Biochemist: This site on a gammaproteobacterial CheW-like domain-containing protein mixes hydrophobic strand residues with acidic side chains and exposed backbone. How does a 67-residue minibinder cover the greasy parts while satisfying the polar ones?

Target: MQQLTSDQQTKEALPCLLIPMQGGRIVLPNVTMAELIPFQAPQPTSAQAQWILGSIEWRGTMIPVISYEAFCDQRSGPQGQDLRVAVVNAPNGESGGLRFFGLVTQGIPSLIKLEEAAIKENQNSNLLKGQKMAVTLETGHAVIPDLDMIEQAILAEKWQ

Starting binder: MRRPPRSPEEALEREVEEAPPELRRHYRRLRRAWSGEARRVLRELFRYVLAGLPSEEFREEYFRRLR

Structural biologist: Every structure and binding change I describe is computed, not measured. Each variant is made from, and compared with, the best design so far.

Biochemist: Before I order L30P with R47Y, does the pair hurt binding?

Structural biologist: Yes, predicted binding suffers badly. Binder L30 lies against target E12, A13 and L14; proline loses those contacts and may disrupt helix 2. R47Y trades a salt bridge to target D148 for a hydrogen bond. The binder shifts, and either edit could be responsible.

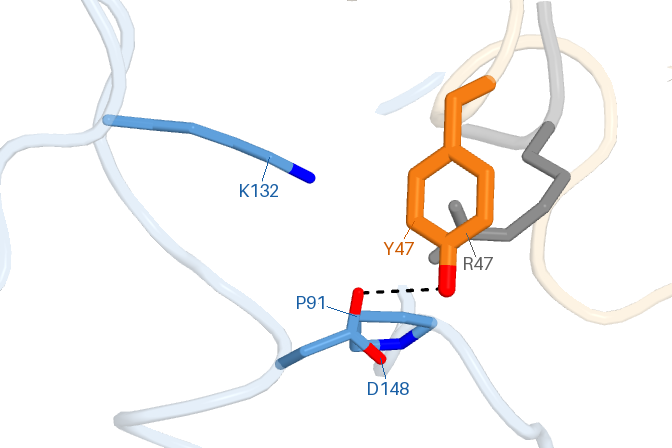
R47Y near target P91, K132 and D148, with the old side chain gray, the new one orange and target residues blue. These views use one predicted model apiece and draw its polar contacts as dashes; the text goes by what most predictions agree on, which may be fewer bonds.

Biochemist: Do R25H and Y48F cost us anything?

Structural biologist: No, predicted binding holds, though neither edit is kept. Binder position 25 makes no lasting contact. Y48F loses hydrogen bonds to the backbone of target P145 and L147 but still nestles against L28, P29, P91 and L147, suggesting the hydroxyl is dispensable.

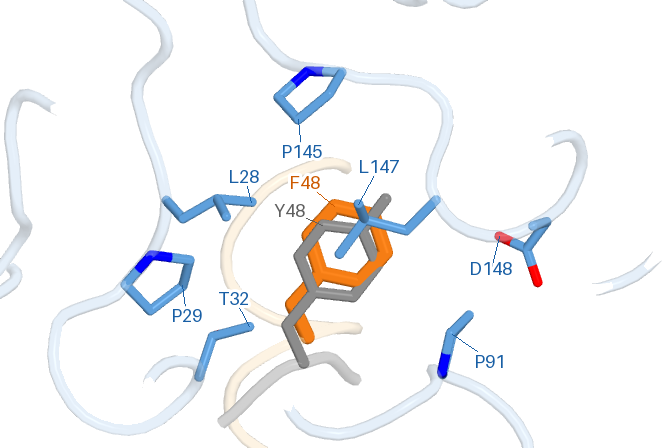
Y48F among target L28, P29, P91, P145 and L147.

Biochemist: Is the S35P, P54T, F58A variant a weaker or stronger partner?

Structural biologist: Stronger, the prediction says, and all three edits carry forward. S35P replaces hydrogen bonds to target E116 with packing and may stiffen its loop. In another loop, P54T gains a hydrogen bond to target R99. F58A gives up target V31, M33 and A34, while binder L53 picks up V31. No edit can take sole credit.

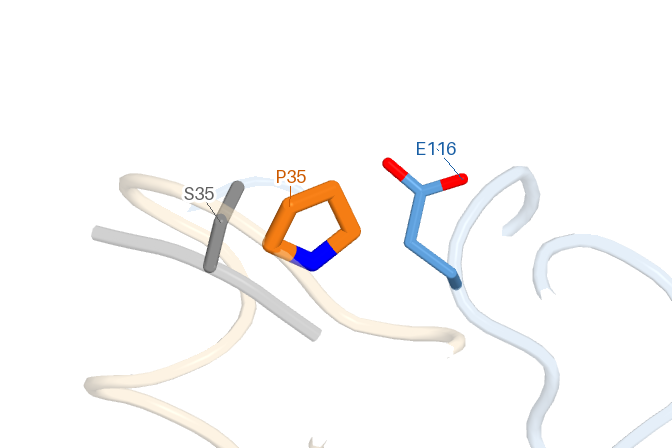
S35P beside target E116.

Biochemist: Summarise the consequence of R29A, A51K and L53E.

Structural biologist: Essentially unaltered predicted binding. R29A removes a salt bridge to target E12, A51K retains contact with target P91, and L53E leaves target V31. Neither lost contact seems essential, and the best design so far stands.

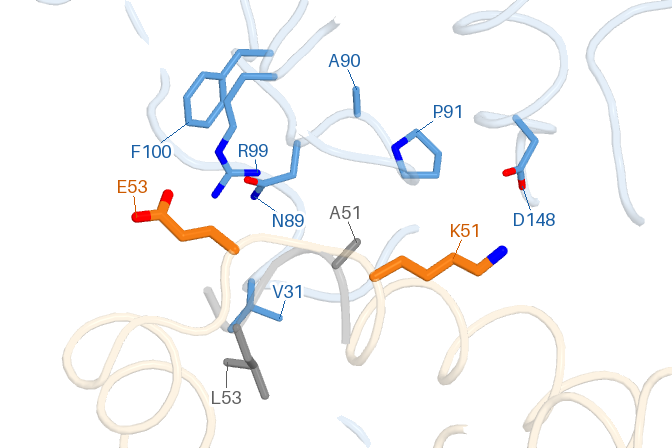
A51K and L53E near target V31, N89, P91 and R99.

Biochemist: Would Y48F with L66V hurt binding?

Structural biologist: No, it's predicted to be neutral, and isn't kept. Phenylalanine again preserves the ring's packing without the hydrogen bonds, and the smaller valine on helix 4 still reaches target P15.

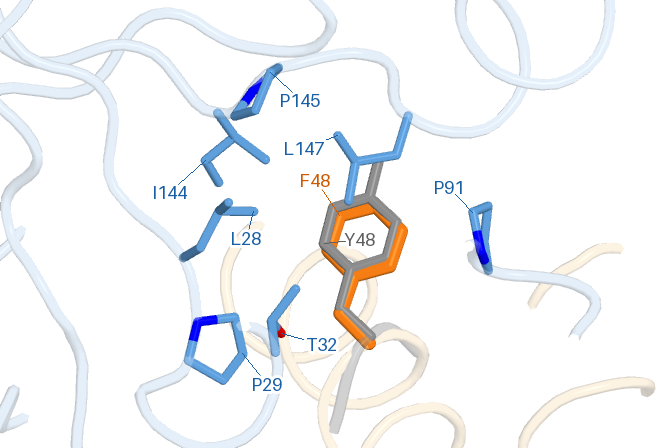
Y48F with target L28, P29, P91 and L147.

Biochemist: Is there a cost to R29V with Y48H?

Structural biologist: Yes, a large predicted loss. The binder sits differently, with its V29 against target L14 and E116 instead of E12, and its H48 making no stable contact. Polar histidine may suit the tyrosine's hydrophobic patch poorly, but R29V could also contribute.

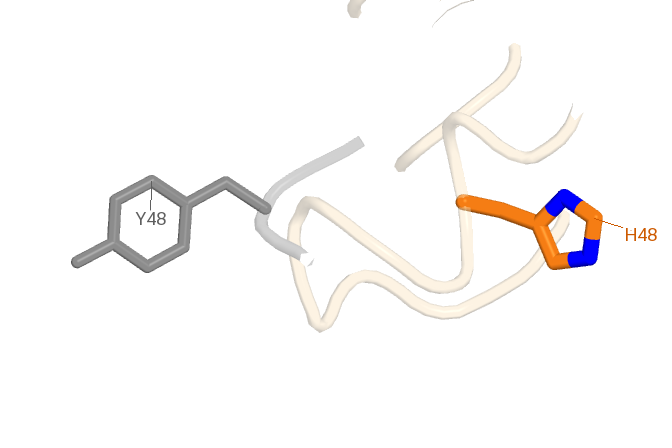
Y48H, with the old binder laid onto the new pose.

Biochemist: Do R32Q, A33V and V49K make a weaker or stronger partner?

Structural biologist: Weaker, as modelled. Binder position 32 stays out of contact, and A33V loosens packing against target E12. V49K still meets target L14, P29 and V31, but brings a charge among hydrophobic side chains, a plausible penalty. Binder W34 also loses its hydrogen bond to the target's E12 backbone.

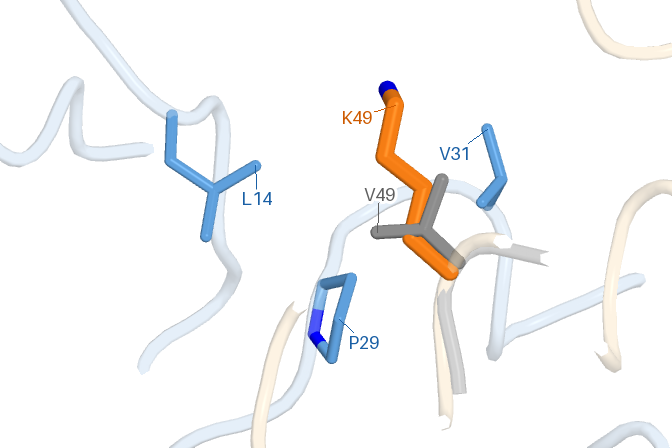
V49K against target L14, P29 and V31.

Biochemist: Sum up R32K, E37I and Y48Q.

Structural biologist: Reduced predicted binding. R32K adds no contact, and E37I removes a like charge near target E121, which ought to help. Suspicion therefore falls on Y48Q, which keeps target P29 and L147 but loses L28, P91 and the backbone hydrogen bonds.

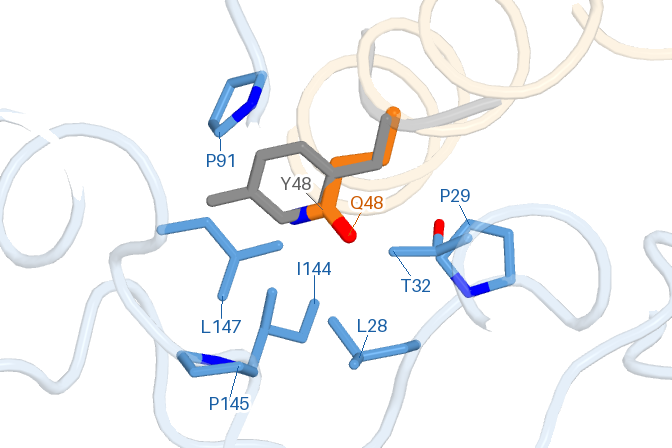
Y48Q near target L28, P29, P91 and L147.

Biochemist: Before R29V with L45V goes on the order sheet, does it hurt?

Structural biologist: Yes, predicted binding suffers greatly. Binder L45 reaches from helix 3 to target L14, P29 and I144; the shorter valine loses them as the binder docks differently. Reach may matter, but R29V also appears in the earlier rearranged complex, so blame is uncertain.

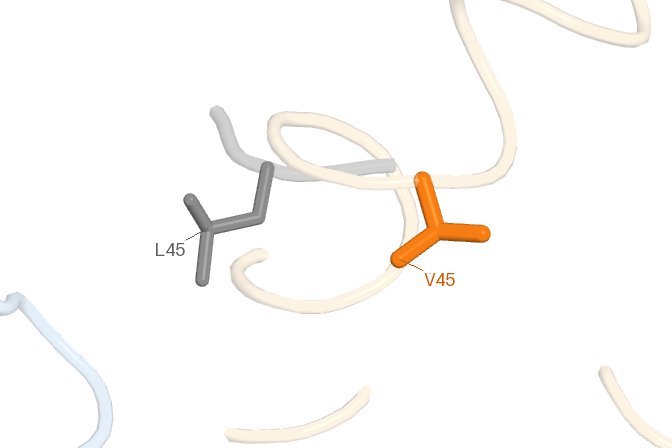
L45V, with the old binder superimposed on the new pose.

Biochemist: Do R29L and R32Y cost us binding?

Structural biologist: Yes, the predicted loss is large. R29L still touches target E12 but cannot form the salt bridge, and R32Y finds no steady partner. The R29A variant loses that bridge harmlessly, so the contacts don't explain this result.

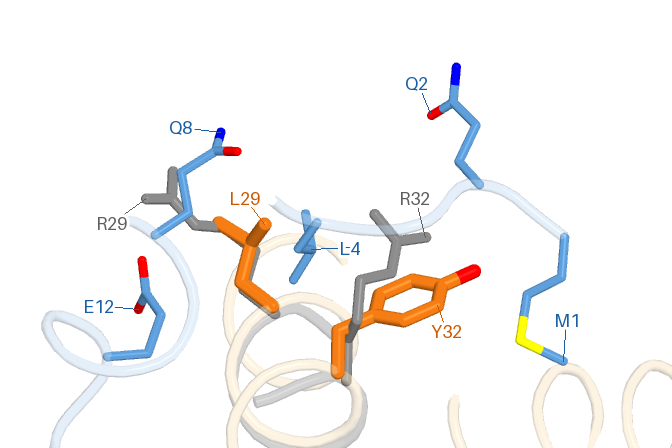
R29L and R32Y near target L4, Q8 and E12.

Biochemist: Is P35Q with A38Y weaker or stronger?

Structural biologist: Neither, by prediction. Both positions let go of target E116, while the tyrosine on helix 3 reaches target A117, I119 and K120. Gains may offset losses; neither edit is kept.

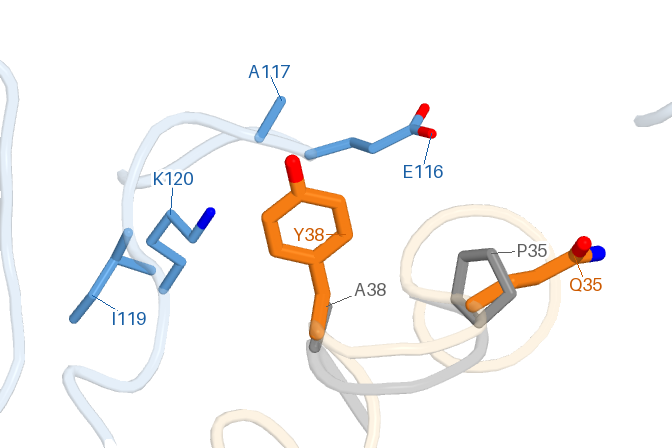
A38Y and P35Q with target E116, A117, I119 and K120.

Biochemist: What is the consequence of L23V with V41I?

Structural biologist: Enhanced predicted binding, making this the best design so far. Binder position 23 has no lasting contact either way. V41I keeps target I119 and M133 and adds K120 and E121. Its extra carbon probably fills space beside those strands, though the edit isn't tested alone.

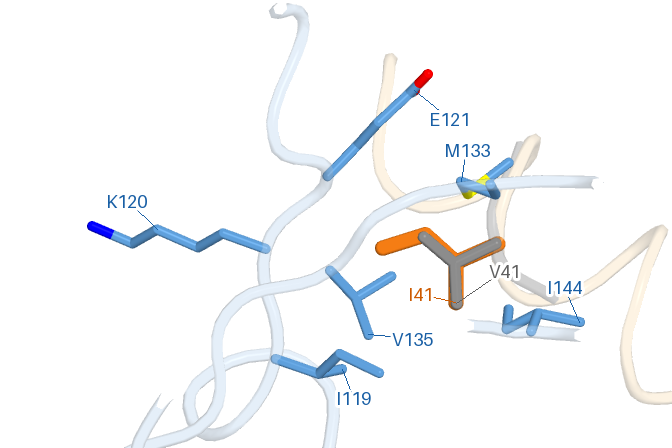
V41I among target I119, K120, E121 and M133.

Biochemist: Would F46L, E61D and L66F hurt?

Structural biologist: Yes, predicted binding suffers. F46L loses a glancing contact with target L14, E61D remains out of contact, and L66F adds target A13 to P15. Those small changes don't readily explain the decline.

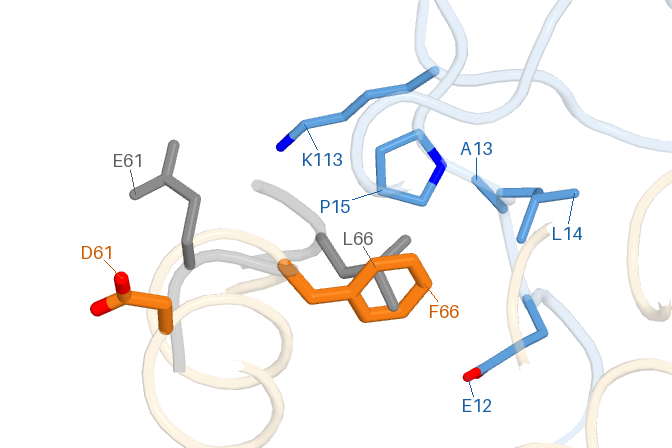
L66F and E61D, with target A13, L14 and P15.

Biochemist: Does Y48A with L66H cost anything?

Structural biologist: Yes, much of the predicted binding. Y48A retains only target P91, L66H leaves target P15, and the binder shifts. Removing the ring probably uncovers the hydrophobic patch, although histidine may share the blame.

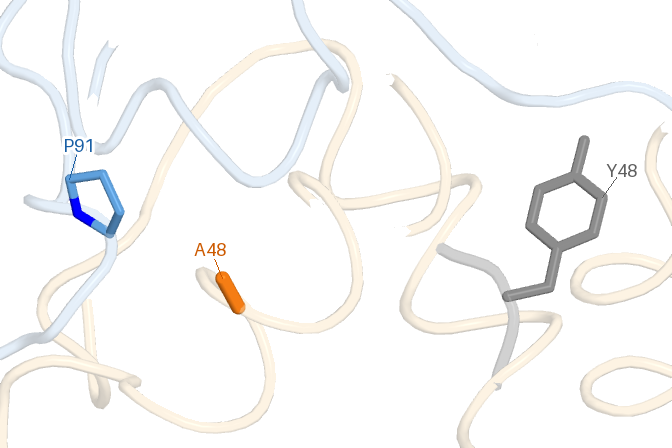
Y48A near target P91, with the old binder laid onto the new pose.

Biochemist: Weaker or stronger with L30R, V49A and R67K?

Structural biologist: Far weaker, as modelled, although L30R adds hydrogen bonds to the backbone of target E12 and A13. V49A keeps target P29 but loses V31, and R67K drops a faint contact with target K113. Lost hydrophobic coverage or the cost of desolvating arginine could outweigh the new bonds.

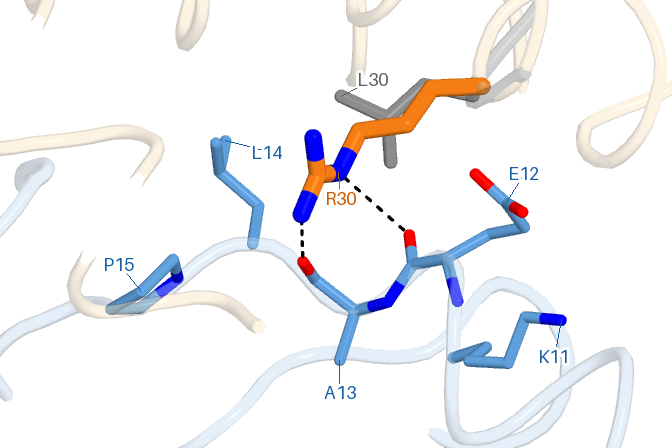
L30R beside target E12, A13 and L14.

Biochemist: Summarise L30M, R40E and T54Y.

Structural biologist: About the same predicted binding. L30M extends packing from target E12 to A13 and L14, and T54Y settles against target N89 and R99. R40E loses a salt bridge to target E121, perhaps cancelling those gains. None is kept.

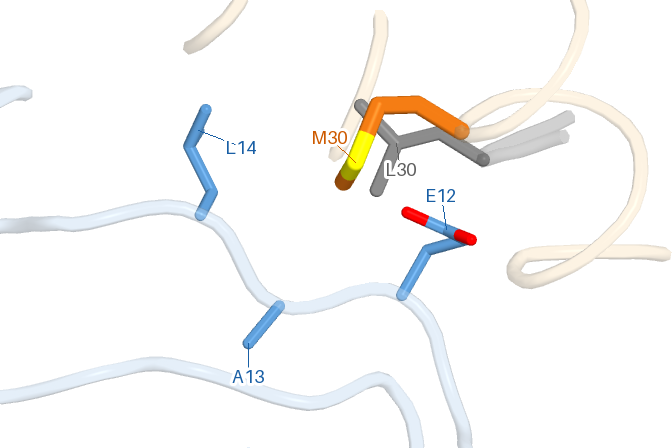
L30M beside target E12, A13 and L14.

Biochemist: Which design is best overall?

Structural biologist: The one carrying L23V, S35P, V41I, P54T and F58A. Its predicted binding is far better than the starting design's, and its interface is modelled with confidence.

Final binder: MRRPPRSPEEALEREVEEAPPEVRRHYRRLRRAWPGEARRILRELFRYVLAGLTSEEAREEYFRRLR

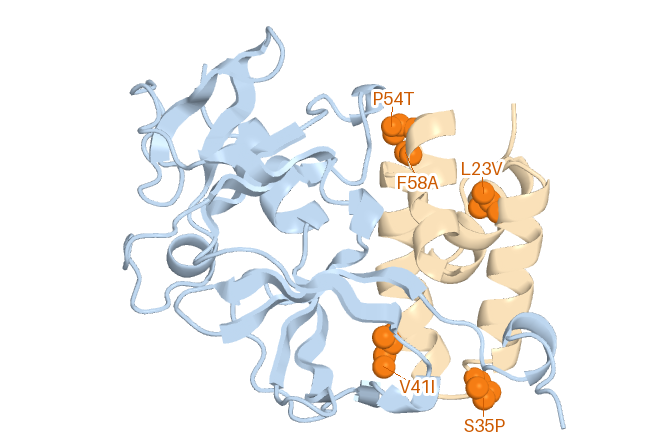
The final complex, with the target pale blue, the binder pale orange and side chains that differ from the start as orange spheres.

Biochemist: So what does this target want from a binder?

Structural biologist: The predictions favor a hydrophobic face on binder helix 3: isoleucine at 41 against target I119 and M133, leucine at 45 against target L14, P29 and I144, valine at 49 against target P29 and V31, and tyrosine or phenylalanine at 48 against target L28, P29, P91 and L147. Around that face, binder W34 hydrogen-bonds to the target's E12 backbone, binder Y62 and L66 cover target P15, and binder R40 and R47 pair with target E121 and D148. Leucine or methionine suits binder position 30.

They disfavor variants with histidine, glutamine or alanine at binder position 48, lysine or alanine at 49, valine at 45, proline or arginine at 30, and valine or leucine at 29. Those edits all come with others, so each warning is an inference; the best supported is to keep a large, hydrophobic aromatic ring at 48.